# Designing a nanobody against a bacterial phosphotransferase

The target is a phosphotransferase from Gammaproteobacteria, and the sequence used here may be just one domain of it.

Target sequence: MCLLEAVLAWDEQTIRCTTDSHRDPRNPLRSDERLSALHLCEYGAQAMAVHGGLLARLEHGGTAAPGMLAALREVEFAVERIDDIEGPLTVVAHKKIVGPTGWLYEFEVAAGARWLARGRVSVIRP

The binder is a nanobody (VHH) of 114 residues.

Starting sequence: QVQLVESGGGLVQAGGSLRLSCAASGSLEDALILGWYRQAPGKQRELVAAISSGGSLRYADSVKGRFTLSRDNAKNTVYLQMNSLKPEDTAVYYCNVIERGDYWGQGTQVTVSS

The predicted pose of the binder on its target:
């Protein structure tokens, strides 16, 4: 299941997405009818993946090269669960470092003005 | 689903001009990327020109200054003005739109004779 429902805006450095999937009782990441805030890292990773695909098409006409998730770092959560959070989530990913061996994004997730999670995601090129 | 129909291809002598059109069956206002790609026989498809929803505009180095991408949202149409054509521009030209899906036209042949 794709966790993100729409791209609100993007450019070469940043993507902003929106979703209500945290409220969906059929969300496959639920355990014991709850959706742990830990899964907001997957929301961030999916925003990064969408951004990479759009960049590849714009720059090369192709698809994003496959990459392997190498690390999640500096992850912080303001909540323990998200299935009960009202309103849509906004997921923002910022491209920070692009190098020959991989790239680094920072992500943040919010519901309105309410900060929920942030962290750093690195991907290595195979 | 968005259907895309290219037109405007044909045979032209080197130095000439063509204008390609891509008519979409629906609105292009929600497109994340739209543009033109080309494929010569035996080669990989390559970017010619594309524009993102944020207004970022890209051209392949081989066409910069000669080709111009434009759009008419009222007509749901994307254009590629091709000037100073060279034999190496010979290819099938495809319109592409990324929106909810990745949509491609069937292509239009451009042949540039020397």

Residues are numbered sequentially along each chain, with no antibody numbering scheme. The site on the target brings together strand residues Val7, Trp10 and Asp11, helix residues Leu54, Arg57, Leu58 and Glu59, and loop residues Glu12, His60 and Gly61. The nanobody approaches it with its three binding loops, CDR1, CDR2 and CDR3, and part of its framework.

Each step mutates the parent sequence, meaning the best design so far, and is compared with it. All structures and changes in binding are computed, and none has been checked by measurement.

## Step 1: I33K/S53W

Problem: Tell me what I33K/S53W, in CDR1 and CDR2, does to predicted affinity for the target.

Solution: It lowers it. In the parent, the binder's Ile33 nestles among the target's Trp10, Leu54, Arg57 and Leu58, while its Ser53 hydrogen-bonds to Trp10. The variant cannot be placed reliably on the target. Lysine would bring a positive charge into a greasy patch beside an arginine, and tryptophan would replace a small hydroxyl with a bulky ring. Either could be responsible.

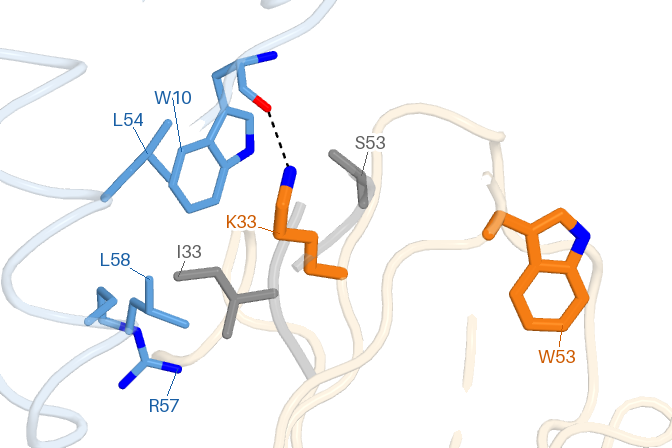
Close-up of I33K/S53W with target Trp10, Leu54, Arg57 and Leu58, showing old side chains in gray, new ones in orange and target residues in blue. Throughout, dashed lines are the polar contacts of just the one model drawn; the text counts only contacts that most of the models share.

## Step 2: S52N/S53T

Problem: What does S52N/S53T, in CDR2, do to the modelled strength of the complex?

Solution: It weakens it greatly, and no trustworthy binding arrangement emerges. The binder's Ser52 lies against the target's Trp10 and Leu58, next to the hydrogen bond made by Ser53. Both replacements stay polar but add bulk, which suggests that this part of the loop has little spare room.

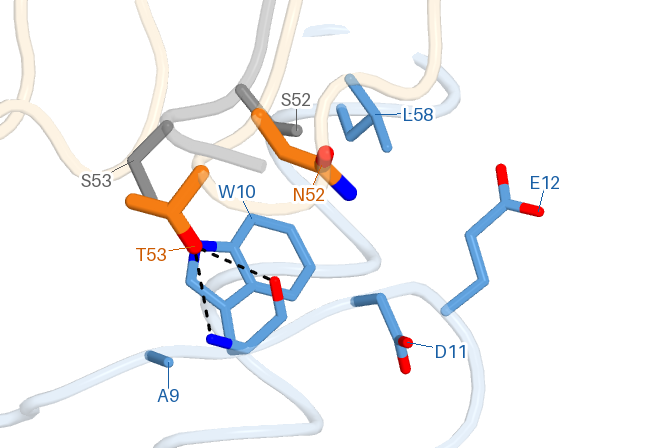
S52N/S53T beside target Ala9, Trp10, Asp11, Glu12 and Leu58.

## Step 3: R58I

Problem: Would you expect R58I, in CDR2, to loosen this binder's hold on the target?

Solution: Yes, it is predicted to loosen it a great deal. The binder's Arg58 rests against the target's Leu58 and Glu59, whereas the isoleucine variant has no dependable placement. Isoleucine could offer a hydrophobic surface to the leucine, but it probably lacks the reach and positive charge that suit the neighbouring glutamate.

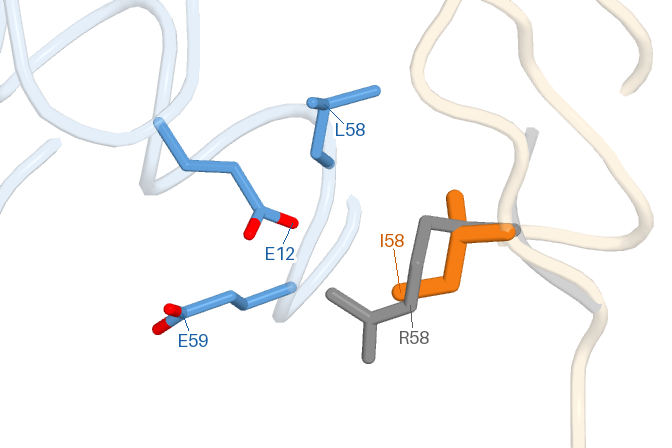
R58I with target Glu12, Leu58 and Glu59.

## Step 4: I33S/R58Y

Problem: With I33S/R58Y, in CDR1 and CDR2, is predicted binding tightened or loosened?

Solution: Much loosened, by the look of it, and the position of the nanobody becomes uncertain. Serine at binder position 33 would leave much of the space between the target's Trp10 and its helix unfilled. Tyrosine at binder position 58 removes the charge beside the target's Glu59. Their separate costs are unknown.

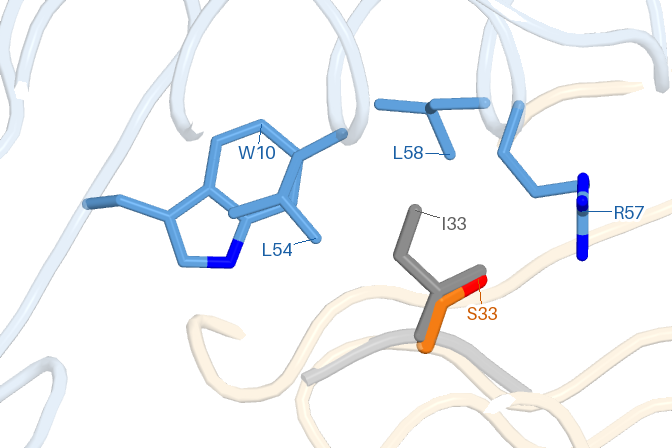
I33S, overlaid on the parent's pose, with target Trp10, Leu54, Arg57 and Leu58.

## Step 5: R58V/I98D

Problem: Tell me what R58V/I98D, in CDR2 and CDR3, does to computed affinity.

Solution: It lowers it sharply, leaving no credible model of the complex. The binder's Ile98 leans on the target's Arg57, so an aspartate there might seem a natural salt-bridge partner. However, it gives up a nonpolar contact and arrives together with the loss of binder Arg58. The result says little about the aspartate alone.

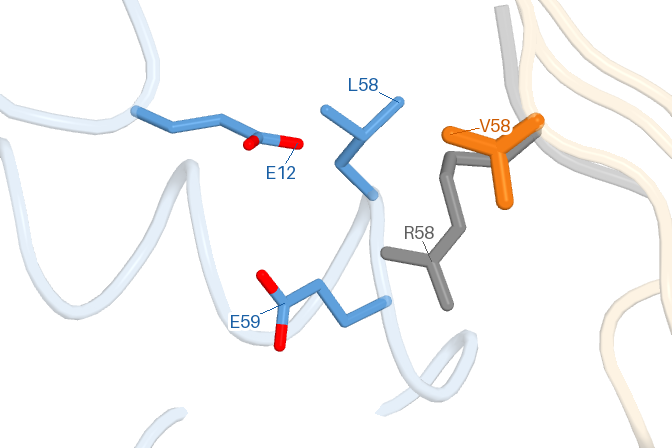
R58V, overlaid on the parent's pose, with target Glu12, Leu58 and Glu59.

## Step 6: S52N/S53W

Problem: What does S52N/S53W, in CDR2, do to the predicted strength of the complex?

Solution: It weakens it severely. The parent's two serines sit close against the target's Trp10, and with both enlarged the nanobody finds no convincing fit. A tryptophan could in principle stack with Trp10, but nothing here supports that. Crowding is a plausible explanation, as in step 2.

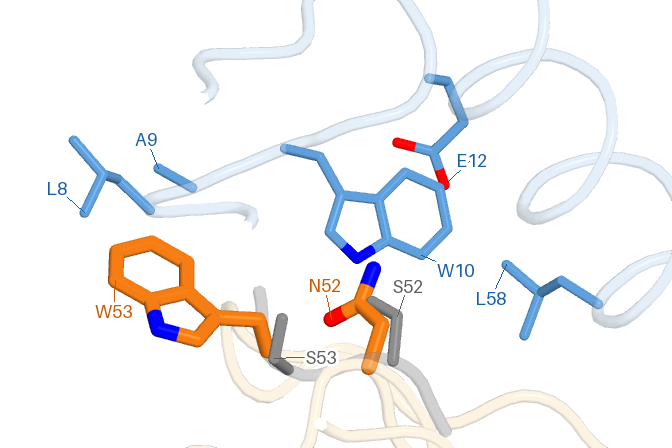
S52N/S53W near target Leu8, Ala9, Trp10, Glu12 and Leu58.

## Step 7: A50I/N96Y

Problem: Would you expect A50I/N96Y, in CDR2 and CDR3, to loosen the binder's hold?

Solution: Yes, the predicted hold is far looser, and the variant's placement is unreliable. In the parent, the binder's Ala50 only grazes the target's Leu58, and its Asn96 hydrogen-bonds to the target's Arg57. Both new side chains are larger and may collide with the helix, and tyrosine is unlikely to reproduce the short amide's bond.

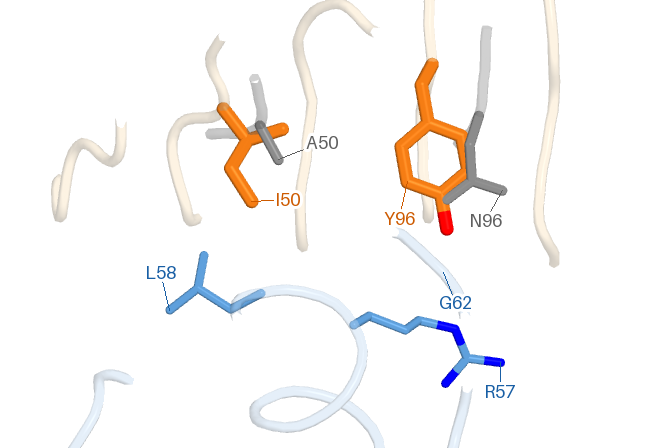
N96Y and A50I with target Arg57, Leu58 and Gly62.

## Step 8: L34A/S56I

Problem: With L34A/S56I, in CDR1 and CDR2, is modelled binding tightened or loosened?

Solution: Tightened, by the look of it. The binder's Ser56 hardly reaches the target's Glu12 and Leu58, but Ile56 settles against both, plausibly covering more nonpolar surface. Binder position 34 makes no lasting contact as either leucine or alanine.

The binder's framework also adjusts. Leu47 now meets the target's Gly61, and Tyr37 trades its packing and backbone hydrogen bond with the target's Arg57 for a bond to that residue's side chain. Ile56 is the more obvious contributor, but the mutations are not tested separately. Both join the parent sequence.

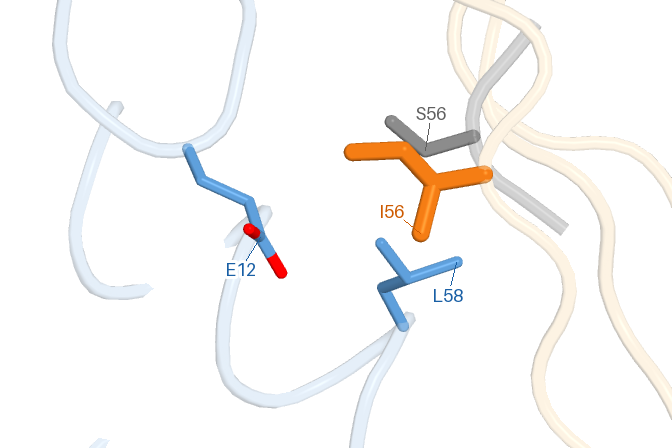
S56I beside target Glu12 and Leu58.

## Step 9: E99M

Problem: Tell me what E99M, in CDR3, does to predicted affinity.

Solution: It raises it. Neither glutamate nor methionine at binder position 99 touches the target consistently, so the contacts do not explain the gain. Removing the charge might influence how CDR3 sits, but that is conjecture. Met99 is carried forward.

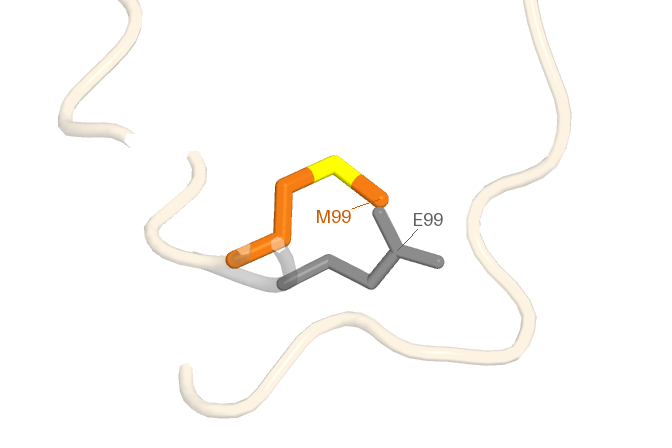
E99M, with no target residue near enough to be drawn.

## Step 10: N96K

Problem: What does N96K, in CDR3, do to the computed strength of the complex?

Solution: It weakens it greatly. The binder's Asn96 hydrogen-bonds to the target's Arg57, whereas Lys96 bonds to the backbone of the target's Gly61 instead. Binder Tyr37 returns to the Arg57 backbone, and binder Leu47 loses contact with the target's His60 and Gly61. Lysine cannot accept a hydrogen bond from arginine and shares its charge. Along with the tyrosine in step 7, this suggests that the position needs a compact acceptor.

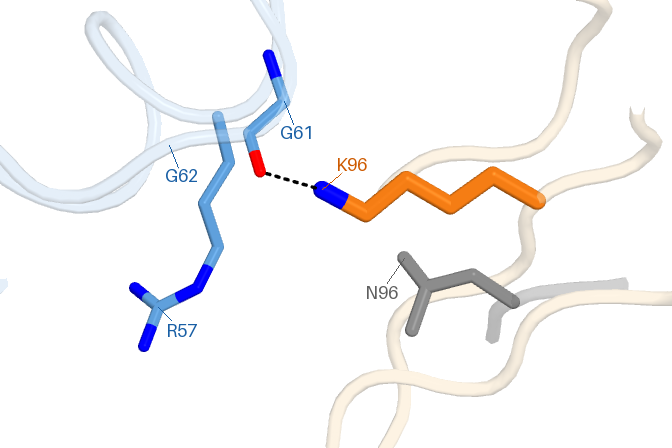
N96K with target Arg57, Gly61 and Gly62.

## Step 11: L32F/I56F

Problem: Would you expect L32F/I56F, in CDR1 and CDR2, to loosen the binder's hold?

Solution: Yes, it is predicted to loosen it drastically, with no reliable bound structure. The binder's Leu32 fits against the target's Val7, Trp10 and Leu54, and its backbone hydrogen-bonds to Trp10. Binder Ile56 covers the target's Leu58. Phenylalanine keeps both positions hydrophobic, so the likely trouble is the size or flat shape of one or both rings.

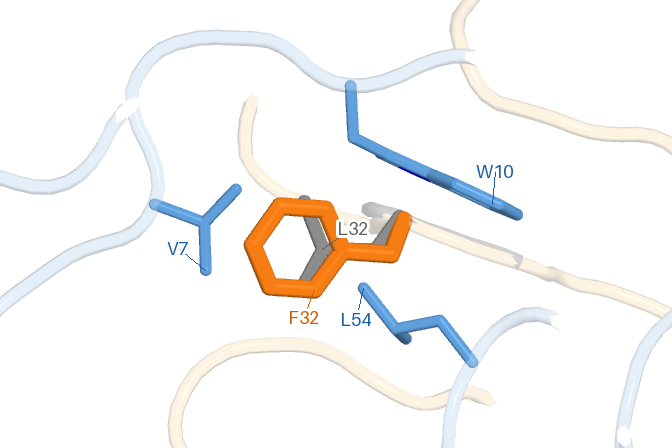
L32F, overlaid on the parent's pose, with target Val7, Trp10 and Leu54.

## Step 12: S52W/I56E

Problem: With S52W/I56E, in CDR2, is predicted binding tightened or loosened?

Solution: Strongly loosened, it seems, and the model cannot settle on a fit. Tryptophan would have to squeeze in where the binder's Ser52 meets the target's Trp10 and Leu58. Glutamate would replace Ile56's nonpolar contact with Leu58 and put a negative charge near the target's Glu12. Either change could be enough.

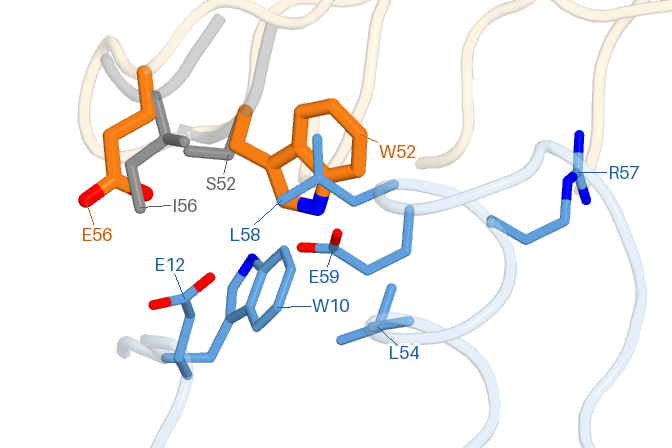
S52W/I56E, overlaid on the parent's pose, with target Trp10, Glu12, Leu54, Arg57, Leu58 and Glu59.

## Step 13: R58F

Problem: Tell me what R58F, in CDR2, does to modelled affinity.

Solution: It lowers it steeply. In the current parent, the binder's Arg58 forms salt bridges with the target's Glu12 and Glu59 while lying against Leu58. Phenylalanine cannot pair with those acids, and the variant has no clear binding position. Isoleucine, tyrosine and valine also fare badly here, which points to a need for arginine's charge and reach.

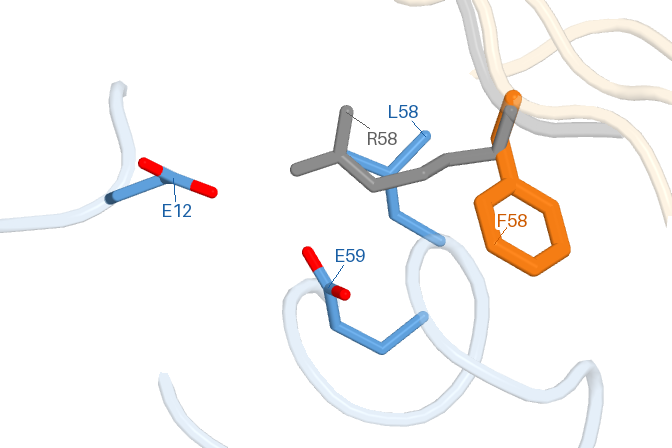
R58F, overlaid on the parent's pose, with target Glu12, Leu58 and Glu59.

## Step 14: I56Q/M99E

Problem: What does I56Q/M99E, in CDR2 and CDR3, do to the predicted strength of the complex?

Solution: It weakens it. The binder's Gln56 keeps the contact with the target's Leu58, and it also lies against Glu12 and hydrogen-bonds to it. Meanwhile, binder Tyr37 loses its bond to the target's Arg57, and position 99 still stays clear of the target. Because M99E undoes the gain from step 9, the glutamine is not necessarily at fault.

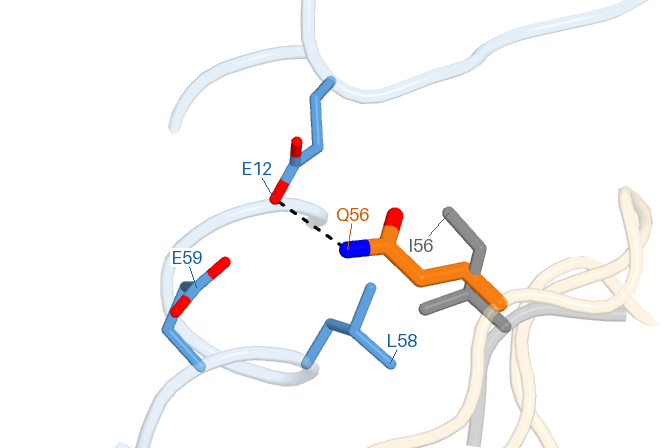
I56Q with target Glu12, Leu58 and Glu59.

## Step 15: G54A/I98L

Problem: Would you expect G54A/I98L, in CDR2 and CDR3, to loosen the binder's hold?

Solution: No, it is predicted to tighten it. The binder's Gly54 has no lasting contact, while Ala54 brushes the target's Trp10 and Asp11. Binder Leu98 exchanges isoleucine's packing against the target's Arg57 for a light touch on Leu54 and Arg57. Such faint contacts do not clearly explain the gain, although alanine may steady CDR2 by restricting its backbone. Both mutations enter the parent sequence.

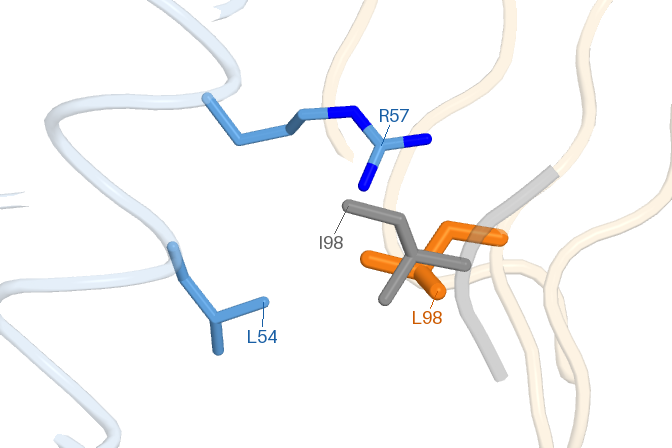
I98L near target Leu54 and Arg57.

## Step 16: L32I

Problem: With L32I, in CDR1, is computed binding tightened or loosened?

Solution: Greatly loosened, by the look of it. Like leucine, the binder's Ile32 touches the target's Val7, Trp10 and Leu54 and keeps the backbone bond to Trp10. Elsewhere, binder Leu98 moves against the target's Arg57, and binder Tyr37 loses its hydrogen bond to that arginine. The local contacts do not account for so large a drop. Isoleucine branches closer to the backbone, which may subtly shift the fit.

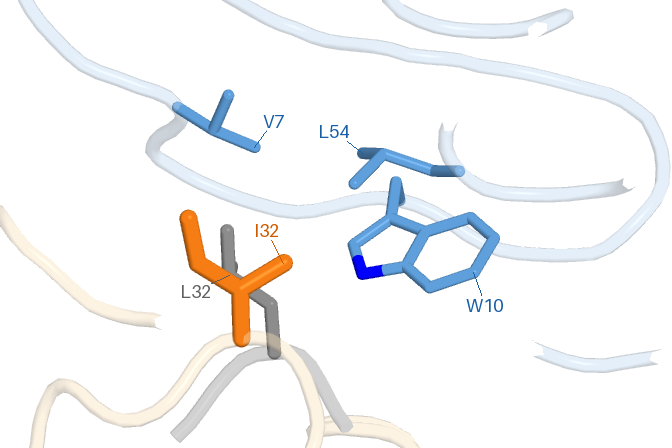
L32I with target Val7, Trp10 and Leu54.

## Step 17: S52W

Problem: Tell me what S52W, in CDR2, does to predicted affinity.

Solution: It lowers it severely, and the complex is no longer modelled with confidence. The binder's Ser52 fits against the target's Trp10 and Leu58, where an indole ring probably has no room. This mutation alone could account for the result of step 12, so the effect of I56E remains open.

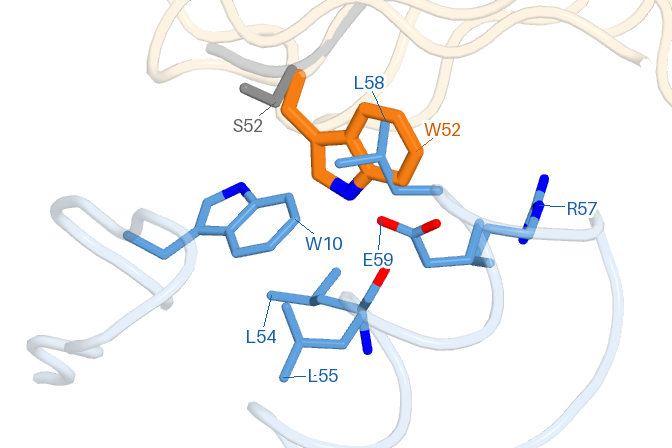
S52W, overlaid on the parent's pose, with target Trp10, Leu54, Leu55, Arg57, Leu58 and Glu59.

## Step 18: L32S/I56V

Problem: What does L32S/I56V, in CDR1 and CDR2, do to the modelled strength of the complex?

Solution: It weakens it greatly, leaving the nanobody's placement in doubt. Serine removes most of the nonpolar surface that binder Leu32 presents to the target's Val7, Trp10 and Leu54. Valine shortens the side chain that meets the target's Glu12 and Leu58. The serine is the more drastic change, but its effect is not isolated.

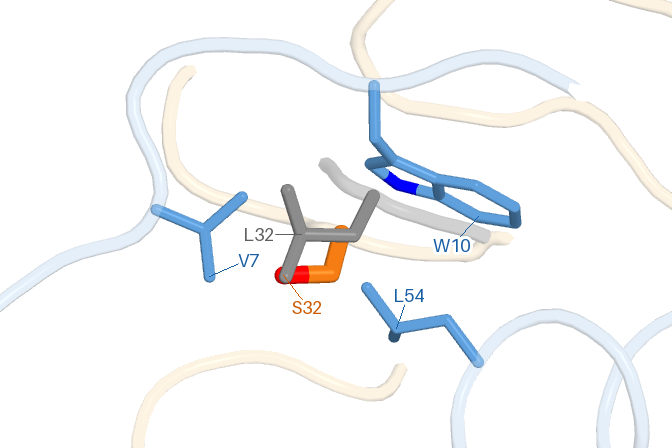
L32S with target Val7, Trp10 and Leu54.

## The resulting design

The best design is the one from step 15, carrying L34A/G54A/S56I/I98L/E99M. It is predicted to bind far better than the starting nanobody, and its interface is modelled with moderate confidence.

Final sequence: QVQLVESGGGLVQAGGSLRLSCAASGSLEDALIAGWYRQAPGKQRELVAAISSAGILRYADSVKGRFTLSRDNAKNTVYLQMNSLKPEDTAVYYCNVLMRGDYWGQGTQVTVSS

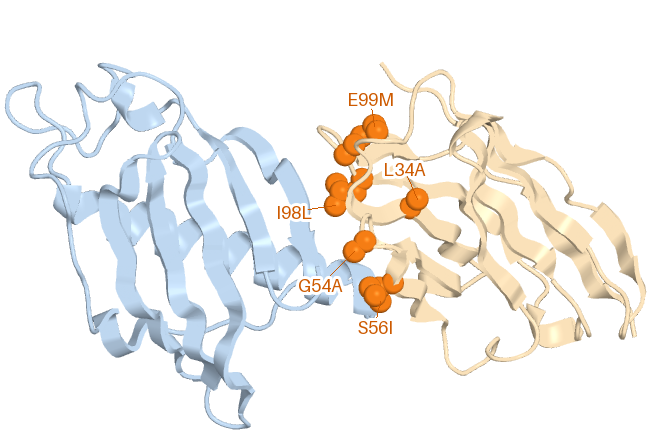
The whole final complex, with the target in pale blue, the binder in pale orange and side chains that differ from the start as orange spheres.

## What this target wants from a binder

The predictions favor a close fit over the hydrophobic patch formed by the target's Val7, Trp10, Leu54 and Leu58. The binder's Leu32 and Ile33 cover it, and at position 32 even isoleucine is a poor substitute. The small serines at binder positions 52 and 53 sit against Trp10, while Ile56 extends the coverage over Leu58 and Glu12.

Around that patch, the models favor matched polar partners. The binder's Arg58 pairs with the target's Glu12 and Glu59. The target's Arg57 makes hydrogen bonds with binder Tyr37 and Asn96 and a salt bridge with binder Asp102. Nearby, the binder's Leu47 rests against the target's His60 and Gly61.

At the margins of the binder, the predictions prefer methionine to glutamate at position 99. They also favor Ala34, Ala54 and Leu98, though only in the pairs tested. They argue against bulk at positions 52 and 53, uncharged replacements for Arg58, a long or positive side chain at position 96, and changes that cost Tyr37 its bond to the target's Arg57.